# Side-chain replacements in a nanobody against YcgR

The target is the flagellar brake protein YcgR from *Thauera aminoaromatica*.

Target sequence: MAELSTPSPASPAPLDGGRGDELEKFTLRGARQILQLLQDLITHRGLITAHTGGGHSFMTAVLKVDEERGRVVLDPSPDPQANRRALAAPRLTCVTQLDGIRIQFPLVGLGEGQDKGRPALFAPLPAEMLRLQRREFYRLQVPLAHELSCLLKAEDLARKPVEVSARVIDIGAGGVAVVVPTGAAEFVIGGTLPACRLALPDGEPIELDLEVRNLNRQTQRNGTEQLRVGLRFAALPRAADTRIQRYIFKTERALNAKARGGL

Starting nanobody, numbered sequentially along the chain: DVQLVESGGGLVQAGGSLRLSCAASGFTFSSDAMYWGRQAPGKGREWVSGITSAGASTAYASSVKGRFTISRDNAKNTLYLQMNNLKPEDTALYYCAREWPSFSAYIAEDMGHWGQGTQVTVSS

In silico complex, binder last:
């Protein structure tokens, strides 16, 4: 998931804990709260992005909580390399969303084994979980039927300009997250992509400048790899902001109507 | 084991030049974007520059653009930072990293691995 807004590249969050202090009020440390939140993730079958470091991650899910042994059980990847990276990592940073709220938690001491005869990954329960309940972090999950795309003006491996049509997977007030095939173009955090085009269902594409805030080579549940790119709107014209907010509102209304019985 | 080892720092007069190196091992260097960051005394870490895995694109903080050049040699698993026209404000511990720590702002800050750093001191 791409973040809506982060500090500028010249002054990101301090490594020694300044941003951690800001987040302390969203951090759960109570054992009962942690168990309940993990159970909620299981119940909603929430997909989790598990980051293994070096810009690698894989999609997983919490299969169950073994309260007696104090362990969480995760779904392994069908890609053996993803599992090897996970087992070799000193920690996994797990990120997911529950009812539009960002959930983040660390897992350390990951091991492999079997759960009811099926391969599984195991880790001790996390000592803390972040439940980031703030409106500025909201990201609409774009329905597949909308086929939102963003035309990115980037460079290929040979430093030649290339245009890449990237599927938009989420959108918020401050940016979008897109997926591209691995190798389609080169990106770097802090890089600027000028004159990109965001295609909304209504009307002409929005031209805008984007800044790369997140890069992640993500192994999907089927074992294939995609590059997930988190993009911030660098300078969003007022008319473009209005169209984005209208799309978000209209789509939310339609999704809520379906939840209430298909109006 | 992932290792990043920086070198090439030192004491230099304002207006001078230095070239920093970062030797990488324990991972497939050519598959990762790489970054330089710095930390001045009493300040937080500052993003300086980034380069894509094949070197196709680069990015710089506004404070160093036009003076610093990031590059990489994937055959030697080495990242470089050429620093020209150095200013006293560039005095810092410089380190390389596989990720920029935007992910670490939410829970522990070890989402990216970085080296021990090399000291650059610019005298007036």
């Amino acid at each position: 998931m791409a973040e809506l807004s982060t500090p500028s590249p010249a002054s990101p969050a301090p490594l020694d804990g300044g941003r951690g202090d800001e987040l302390e009020k969203f951090t759960l440390r109570g054992a009962r709260q942690i168990l309940q939140l993990l159970q909620d993730l299981i119940t909603h079958r929430g997909l989790i992005t598990a980051h293994t470091g070096g810009g690698h991650s894989f999609m997983t899910a919490v299969l169950k909580v073994d309260e007696e042994r104090g362990r969480v059980v995760l779904d392994p990847s069908p890609d053996p390399q993803a599992n090897r990276r996970a087992l070799a990592a000193p920690r996994l940073t797990c990120v997911t969303q529950l009812d539009g709220i960002r959930i983040q938690f660390p897992l350390v001491g990951l091991g492999e084994g079997q759960d009811k005869g099926r391969p599984a990954l195991f880790a001790p329960l996390p000592a803390e979980m972040l439940r980031l309940q703030r409106r500025e972090f909201y990201r609409l999950q774009v329905p597949l039927a909308h086929e939102l795309s963003c035309l990115l003006k980037a460079e290929d491996l040979a430093r030649k300009p290339v245009e890449v049509s990237a599927r938009v997977i989420d959108i918020g007030a401050g940016g979008v997250a897109v997926v591209v095939p691995t190798g389609a173009a080169e990106f770097v955090i802090g890089g600027t992509l000028p004159a990109c085009r965001l295609a909304l269902p209504d009307g002409e594409p929005i031209e805008l400048d984007l800044e790369v805030r997140n890069l992640n080579r993500q192994t999907q549940r089927n074992g294939t790899e995609q590059l997930r790119v988190g993009l911030r709107f660098a300078a969003l014209p007022r008319a473009a902001d209005t169209r984005i907010q209208r799309y978000i509102f209209k789509t939310e209304r339609a999704l809520n109507a379906k939840a209430r019985g298909g109006l | 084991d992932v290792q990043l080892v920086e070198s090439g720092g030192g004491l230099v007069q304002a207006g001078g030049s230095l070239r920093l190196s970062c030797a990488a091992s324990g991972f497939t260097f050519s598959s990762d974007a790489m970054y330089w960051g710095r930390q001045a005394p009493g300040k937080g870490r500052e993003w300086v520059s980034g380069i894509t895995s094949a070197g196709a694109s680069t990015a710089y903080a506004s404070s160093v653009k036009g003076r610093f050049t990031i590059s990489r040699d994937n055959a030697k698993n080495t990242l470089y930072l050429q620093m020209n026209n150095l200013k006293p404000e560039d005095t810092a511990l410089y380190y390389c990293a596989r990720e920029w720590p935007s992910f670490s702002a939410y829970i522990a800050e070890d989402m990216g691995h970085w080296g021990q750093g090399t000291q650059v001191t610019v005298s007036s």

Every structure and every effect on binding described here is computed rather than measured.

## The CDR3 and CDR2 loops

Round 1 makes p.Asp110Phe in the binder's CDR3, and is predicted to leave its hold on the target tighter than that of the starting design. Asp110 rests against target Arg91 and forms a salt bridge with it, whereas Phe110 finds no lasting partner. The binder also shifts, and its Glu99 stops packing against target Gly55. These contacts do not explain the gain. The Phe110 variant becomes the incumbent, the best design so far and the basis for further replacements.

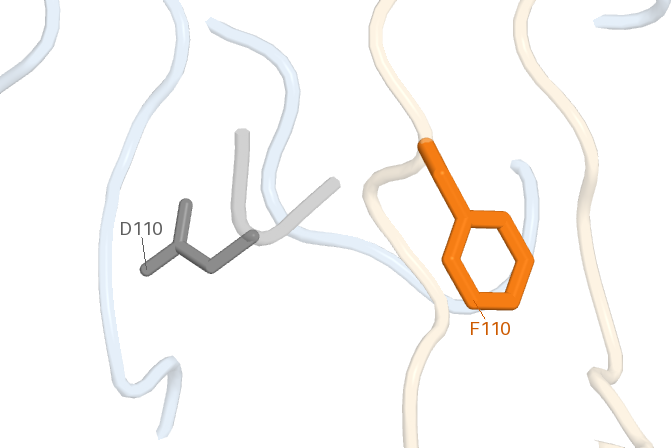
The p.Asp110Phe site is shown with the old binder laid onto the new pose, the old side chain gray and the new one orange; target residues, blue in other close-ups, are too distant to appear. Each close-up shows one of several predicted models, with close polar atoms joined by dashes; only those that persist from model to model count as bonds in the text.

In round 2, the model suggests that p.Ala54Asn, in CDR2, probably does not alter affinity. Ala54 hydrogen-bonds through its backbone to target Arg159 and Glu186, while Asn54 bonds instead to the backbone of target Leu157. In the shifted pose, the framework gains contacts with target Pro9 and Ser11, but binder Thr52 loses packing against target Glu186 and Phe187. Gains and losses may cancel, and Ala54 stays.

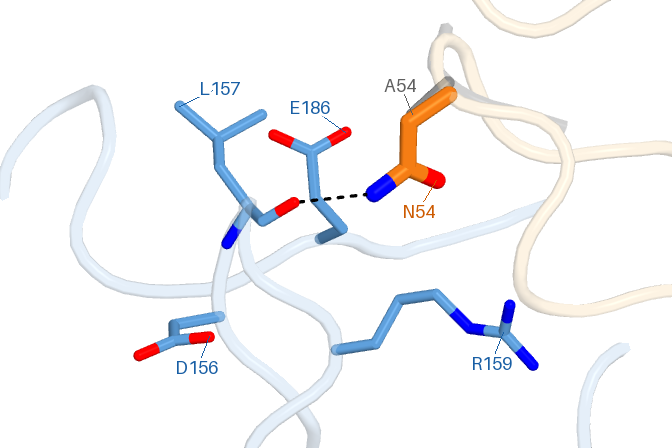
The p.Ala54Asn replacement is shown with target Asp156, Leu157, Arg159 and Glu186.

Taken on its own, p.Ile107Glu in round 3 appears neutral for predicted binding. In the incumbent, this CDR3 isoleucine only grazes target Arg102 and Gln104, and glutamate makes similarly faint contact with target Arg91 and Gln104. There seems to be little packing to lose, and the new charge forms no salt bridge. Ile107 is retained.

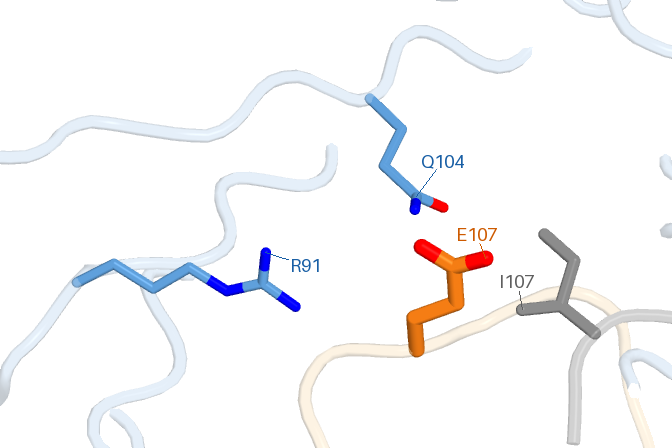
Target Arg91 and Gln104 accompany p.Ile107Glu, with the old binder superimposed on the new pose.

Round 4 returns to CDR2 with p.Ala54His, which leaves the modelled hold about as it was. Histidine keeps alanine's backbone hydrogen bonds to target Arg159 and Glu186, adds a side-chain bond to Glu186, and lies against target Leu157 and Glu186. The cost of accommodating the ring may offset these additions. The incumbent is unchanged.

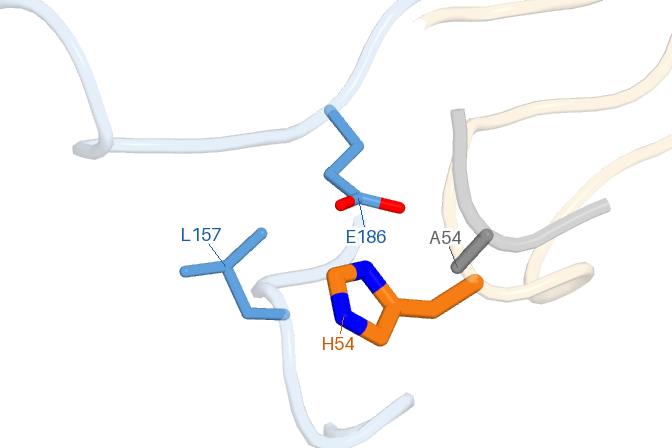
The p.Ala54His replacement appears beside target Leu157 and Glu186.

According to the model, p.Ala54Ser in round 5 probably boosts affinity. Serine preserves the same backbone bonds and adds a hydrogen bond from its hydroxyl to target Glu186. As the pose adjusts, binder Tyr106 also comes to rest on target Leu130. Histidine bonds to Glu186 too, without benefit, so that bond alone is an incomplete explanation. A plausible reading is that serine supplies it without the bulk of histidine or asparagine. Ser54 joins Phe110 in the incumbent.

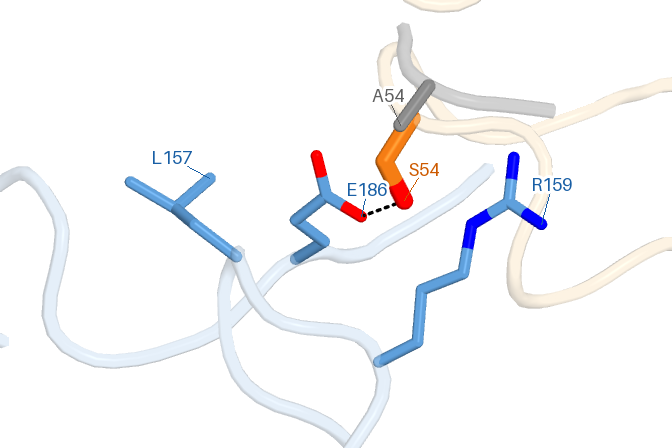
The p.Ala54Ser replacement is drawn with target Leu157, Arg159 and Glu186.

## Along the CDR3 loop

In round 6, p.Met111Asn by itself appears to make no difference to computed binding. Met111 leans on target Pro90 and Arg91. Asn111 lies against target His51, Thr52 and Arg91, and hydrogen-bonds to target Thr93 and the His51 backbone. The binder moves, however, and its Tyr106 loses both packing against target Leu23 and a backbone bond to target Gln104. The local polar gains seem to be paid for elsewhere, and Met111 remains.

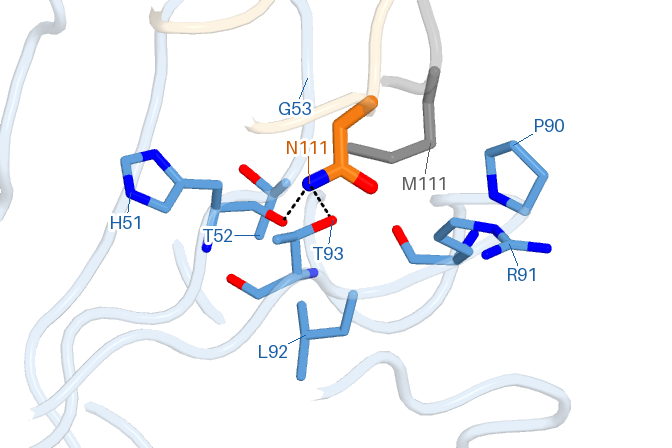
The view of p.Met111Asn includes target His51, Thr52, Pro90, Arg91 and Thr93.

Round 7 introduces p.Ser104Asn, leaving the predicted grip much like the incumbent's. Ser104 only brushes target Pro14, and asparagine makes no persistent contact. Exchanging one largely unengaged, neutral polar side chain for another apparently matters little, and the replacement is not kept.

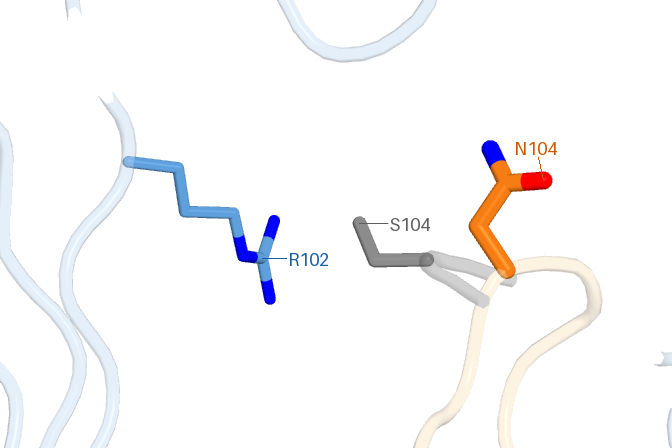
The p.Ser104Asn replacement is shown near target Arg102.

Per the model, p.Glu99Thr in round 8 probably leaves affinity unchanged. Glu99 lies against target Gly53 and Gly54 and hydrogen-bonds to the backbone of target Gly54 and Gly55. The shorter threonine retains only the packing against Gly54, while in the shifted pose binder Trp47 picks up target Ser11 and Asp16. Either the glutamate's bonds contribute little or the new contacts compensate. Glu99 stays.

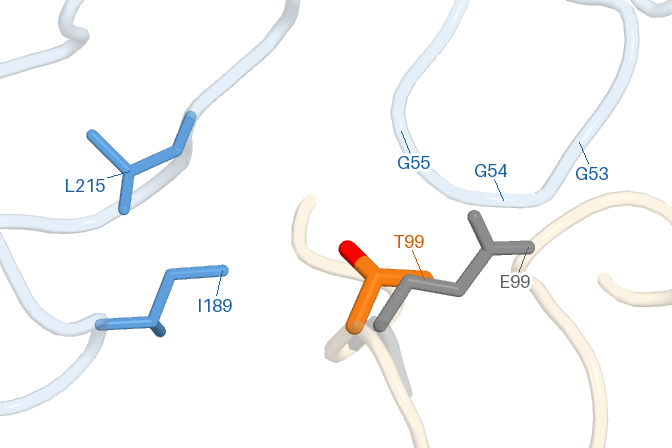
The p.Glu99Thr replacement appears with target Gly53, Gly54, Gly55, Ile189 and Leu215.

Taken alone, p.Ser104Asp in round 9 appears to favor binding strongly in the prediction. Where serine merely skims target Pro14, aspartate settles against target Arg213 and forms a salt bridge. CDR2 also gains contacts with target Glu155, Arg159 and Glu186, although binder Asp32 loses its salt bridge to target Arg217. Round 7 offers a useful comparison: asparagine is nearly the same size and shape as aspartate but brings no benefit, which points to the negative charge as the cause. The incumbent now carries Ser54, Asp104 and Phe110.

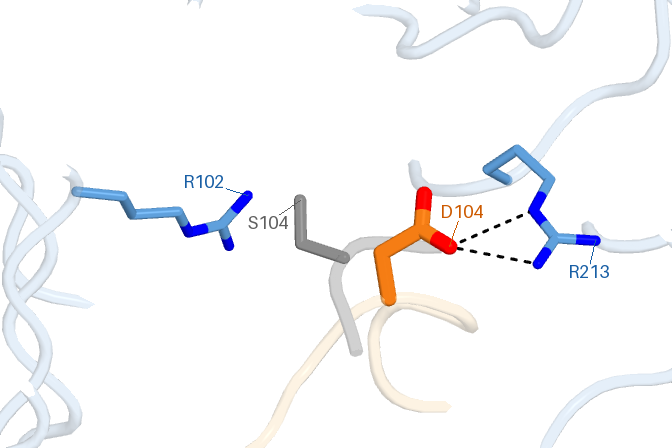
The p.Ser104Asp replacement is drawn with target Arg102 and Arg213.

## CDR2 and the flanks of CDR3

Round 10 makes p.Thr52Phe in CDR2, leaving the predicted hold far looser than the incumbent's. Binder Thr52 fits against target Glu186, Phe187 and Val188 and hydrogen-bonds to Glu186. Phenylalanine touches the same residues and reaches target Glu155, but has no hydroxyl to make the bond. Binder Ser54 also loses its contacts with target Arg159, and binder Ala33 leaves target Val188. The ring probably pries apart a closely fitted patch, and Thr52 is retained.

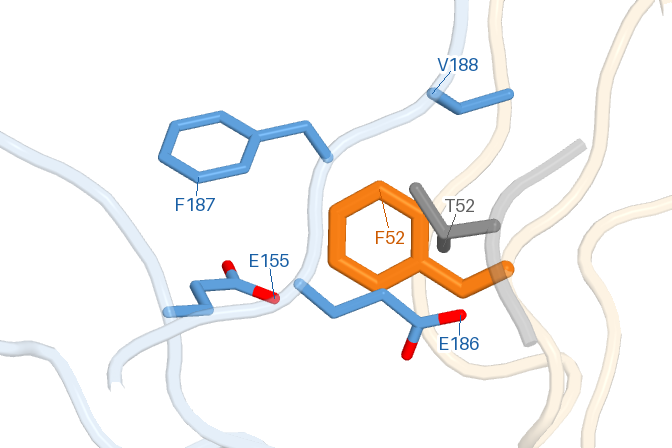
The binder's p.Thr52Phe replacement is shown with target Glu155, Glu186, Phe187 and Val188.

Round 11 pairs p.Trp100Phe with p.Ala108Trp in CDR3, and the model indicates that together they probably lower affinity sharply. Trp100 has only glancing contact with target Leu15 and Ile189, whereas Phe100 rests on target Pro12 and Leu15. Ala108 bonds through its backbone to target Arg91 and Thr93; Trp108 gives up those bonds and lies against target Ala13, Pro14, Leu15 and Arg19. Some CDR2 contacts also disappear. The loop may be drawn out of position, but neither replacement is tested alone, so neither can be singled out. Both are discarded.

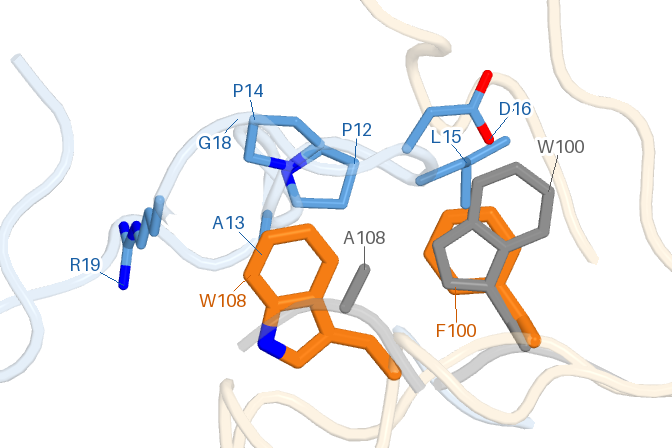
The p.Trp100Phe and p.Ala108Trp replacements appear with target residues including Pro12, Ala13, Pro14, Leu15 and Arg19, with the old binder laid onto the new pose.

On its own, p.Glu99Tyr in round 12 appears binding-neutral in the model. Tyrosine lies against target Gly54 and Gly55 without glutamate's hydrogen bonds to their backbone. New bonds from binder Glu109 to target His51, and between the backbones of binder Phe110 and target Gly54, may make up the difference. As with threonine, the position seems tolerant, and the incumbent stands.

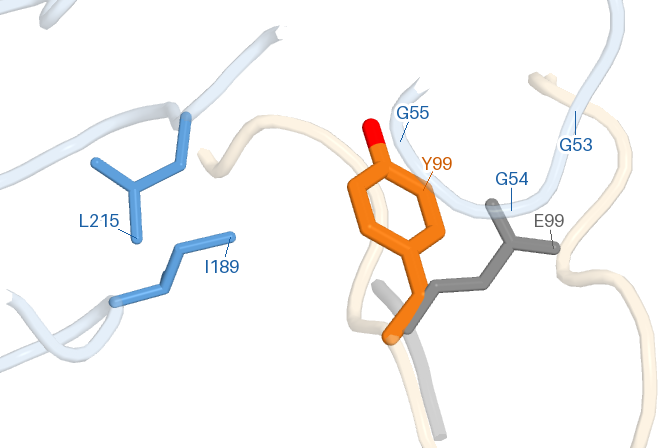
The view of p.Glu99Tyr includes target Gly53, Gly54, Gly55, Ile189 and Leu215.

In round 13, p.Gly112Asn in CDR3 loosens the computed hold on the target. Gly112 has no stable partner, while Asn112 makes a backbone hydrogen bond to target Ser11. As the binder shifts, though, its Ala33, Ser54 and Phe103 lose packing against target Val188, Arg159 and Gly190, respectively. Glycine may permit a loop shape that supports these distant contacts, and it is kept.

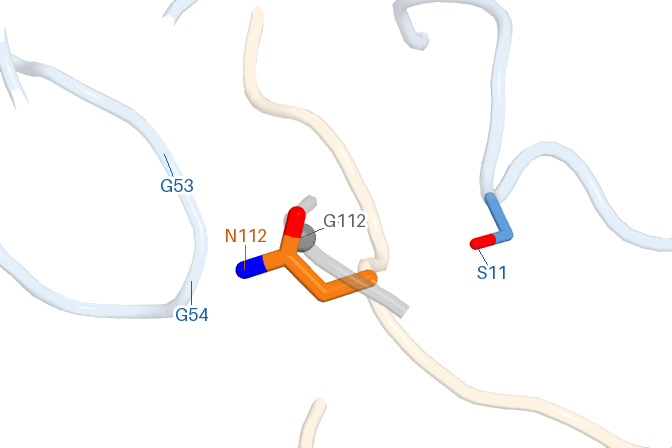
The p.Gly112Asn replacement is drawn with target Ser11, Gly53 and Gly54.

Round 14 combines p.Ala56Lys in CDR2 with p.Glu99Gln in CDR3, which by the model's estimate probably reduces affinity greatly. Ala56 nestles against target Glu155 and Arg159. Lys56 bonds to the backbone of target Ala158 and Arg159, but brings its positive charge close to that arginine. Gln99 touches target Gly55 and trades glutamate's hydrogen bonds for one to the backbone of target Leu215. Charge repulsion is a reasonable suspect, given the tolerance of position 99 in other rounds, but the pair does not isolate it. Neither replacement is adopted.

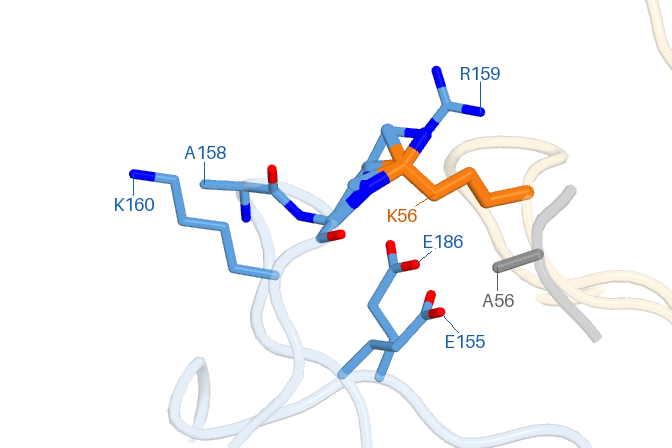
The p.Ala56Lys replacement is shown with target Glu155, Ala158, Arg159, Lys160 and Glu186.

## The whole interface

The best design overall is the incumbent from round 9, carrying p.Ala54Ser, p.Ser104Asp and p.Asp110Phe. It is predicted to bind far better than the starting nanobody, and its interface is modelled with confidence.

Final sequence: DVQLVESGGGLVQAGGSLRLSCAASGFTFSSDAMYWGRQAPGKGREWVSGITSSGASTAYASSVKGRFTISRDNAKNTLYLQMNNLKPEDTALYYCAREWPSFDAYIAEFMGHWGQGTQVTVSS

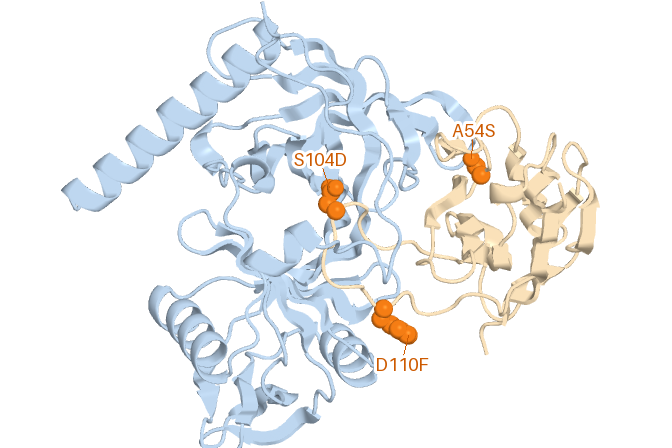
The final complex shows the target in pale blue and the binder in pale orange, with the side chains that differ from the start as orange spheres.

In CDR2, the predictions favor small side chains, several with hydroxyls. Binder Thr52, Ser53 and Ser54 hydrogen-bond to target Glu186, Ser57 bonds to target Glu155, and Ala56 fits beside target Arg159. Nearby, the aromatic binder residues Tyr35 and Trp47 cover the target from Val188 to Gly190, although neither is varied here.

In CDR3, they favor a negative charge at position 104, opposite target Arg213, with large nonpolar or aromatic neighbors. Binder Phe103 meets target Ile189 and Arg213, Tyr106 meets target Leu23, Leu132 and Phe137, and Ile107 meets target Phe105, Pro106 and Leu130. Phenylalanine is preferred to aspartate at position 110, where it rests on target Pro90 in the final design. Position 99 accepts glutamate, threonine or tyrosine.

The predictions argue against a bulky ring at binder position 52 and against asparagine in place of Gly112. They also disfavor Phe100 with Trp108, and Lys56 with Gln99, though only as pairs. Against this target, a new contact is most likely to help when it leaves the close fit of CDR2 intact.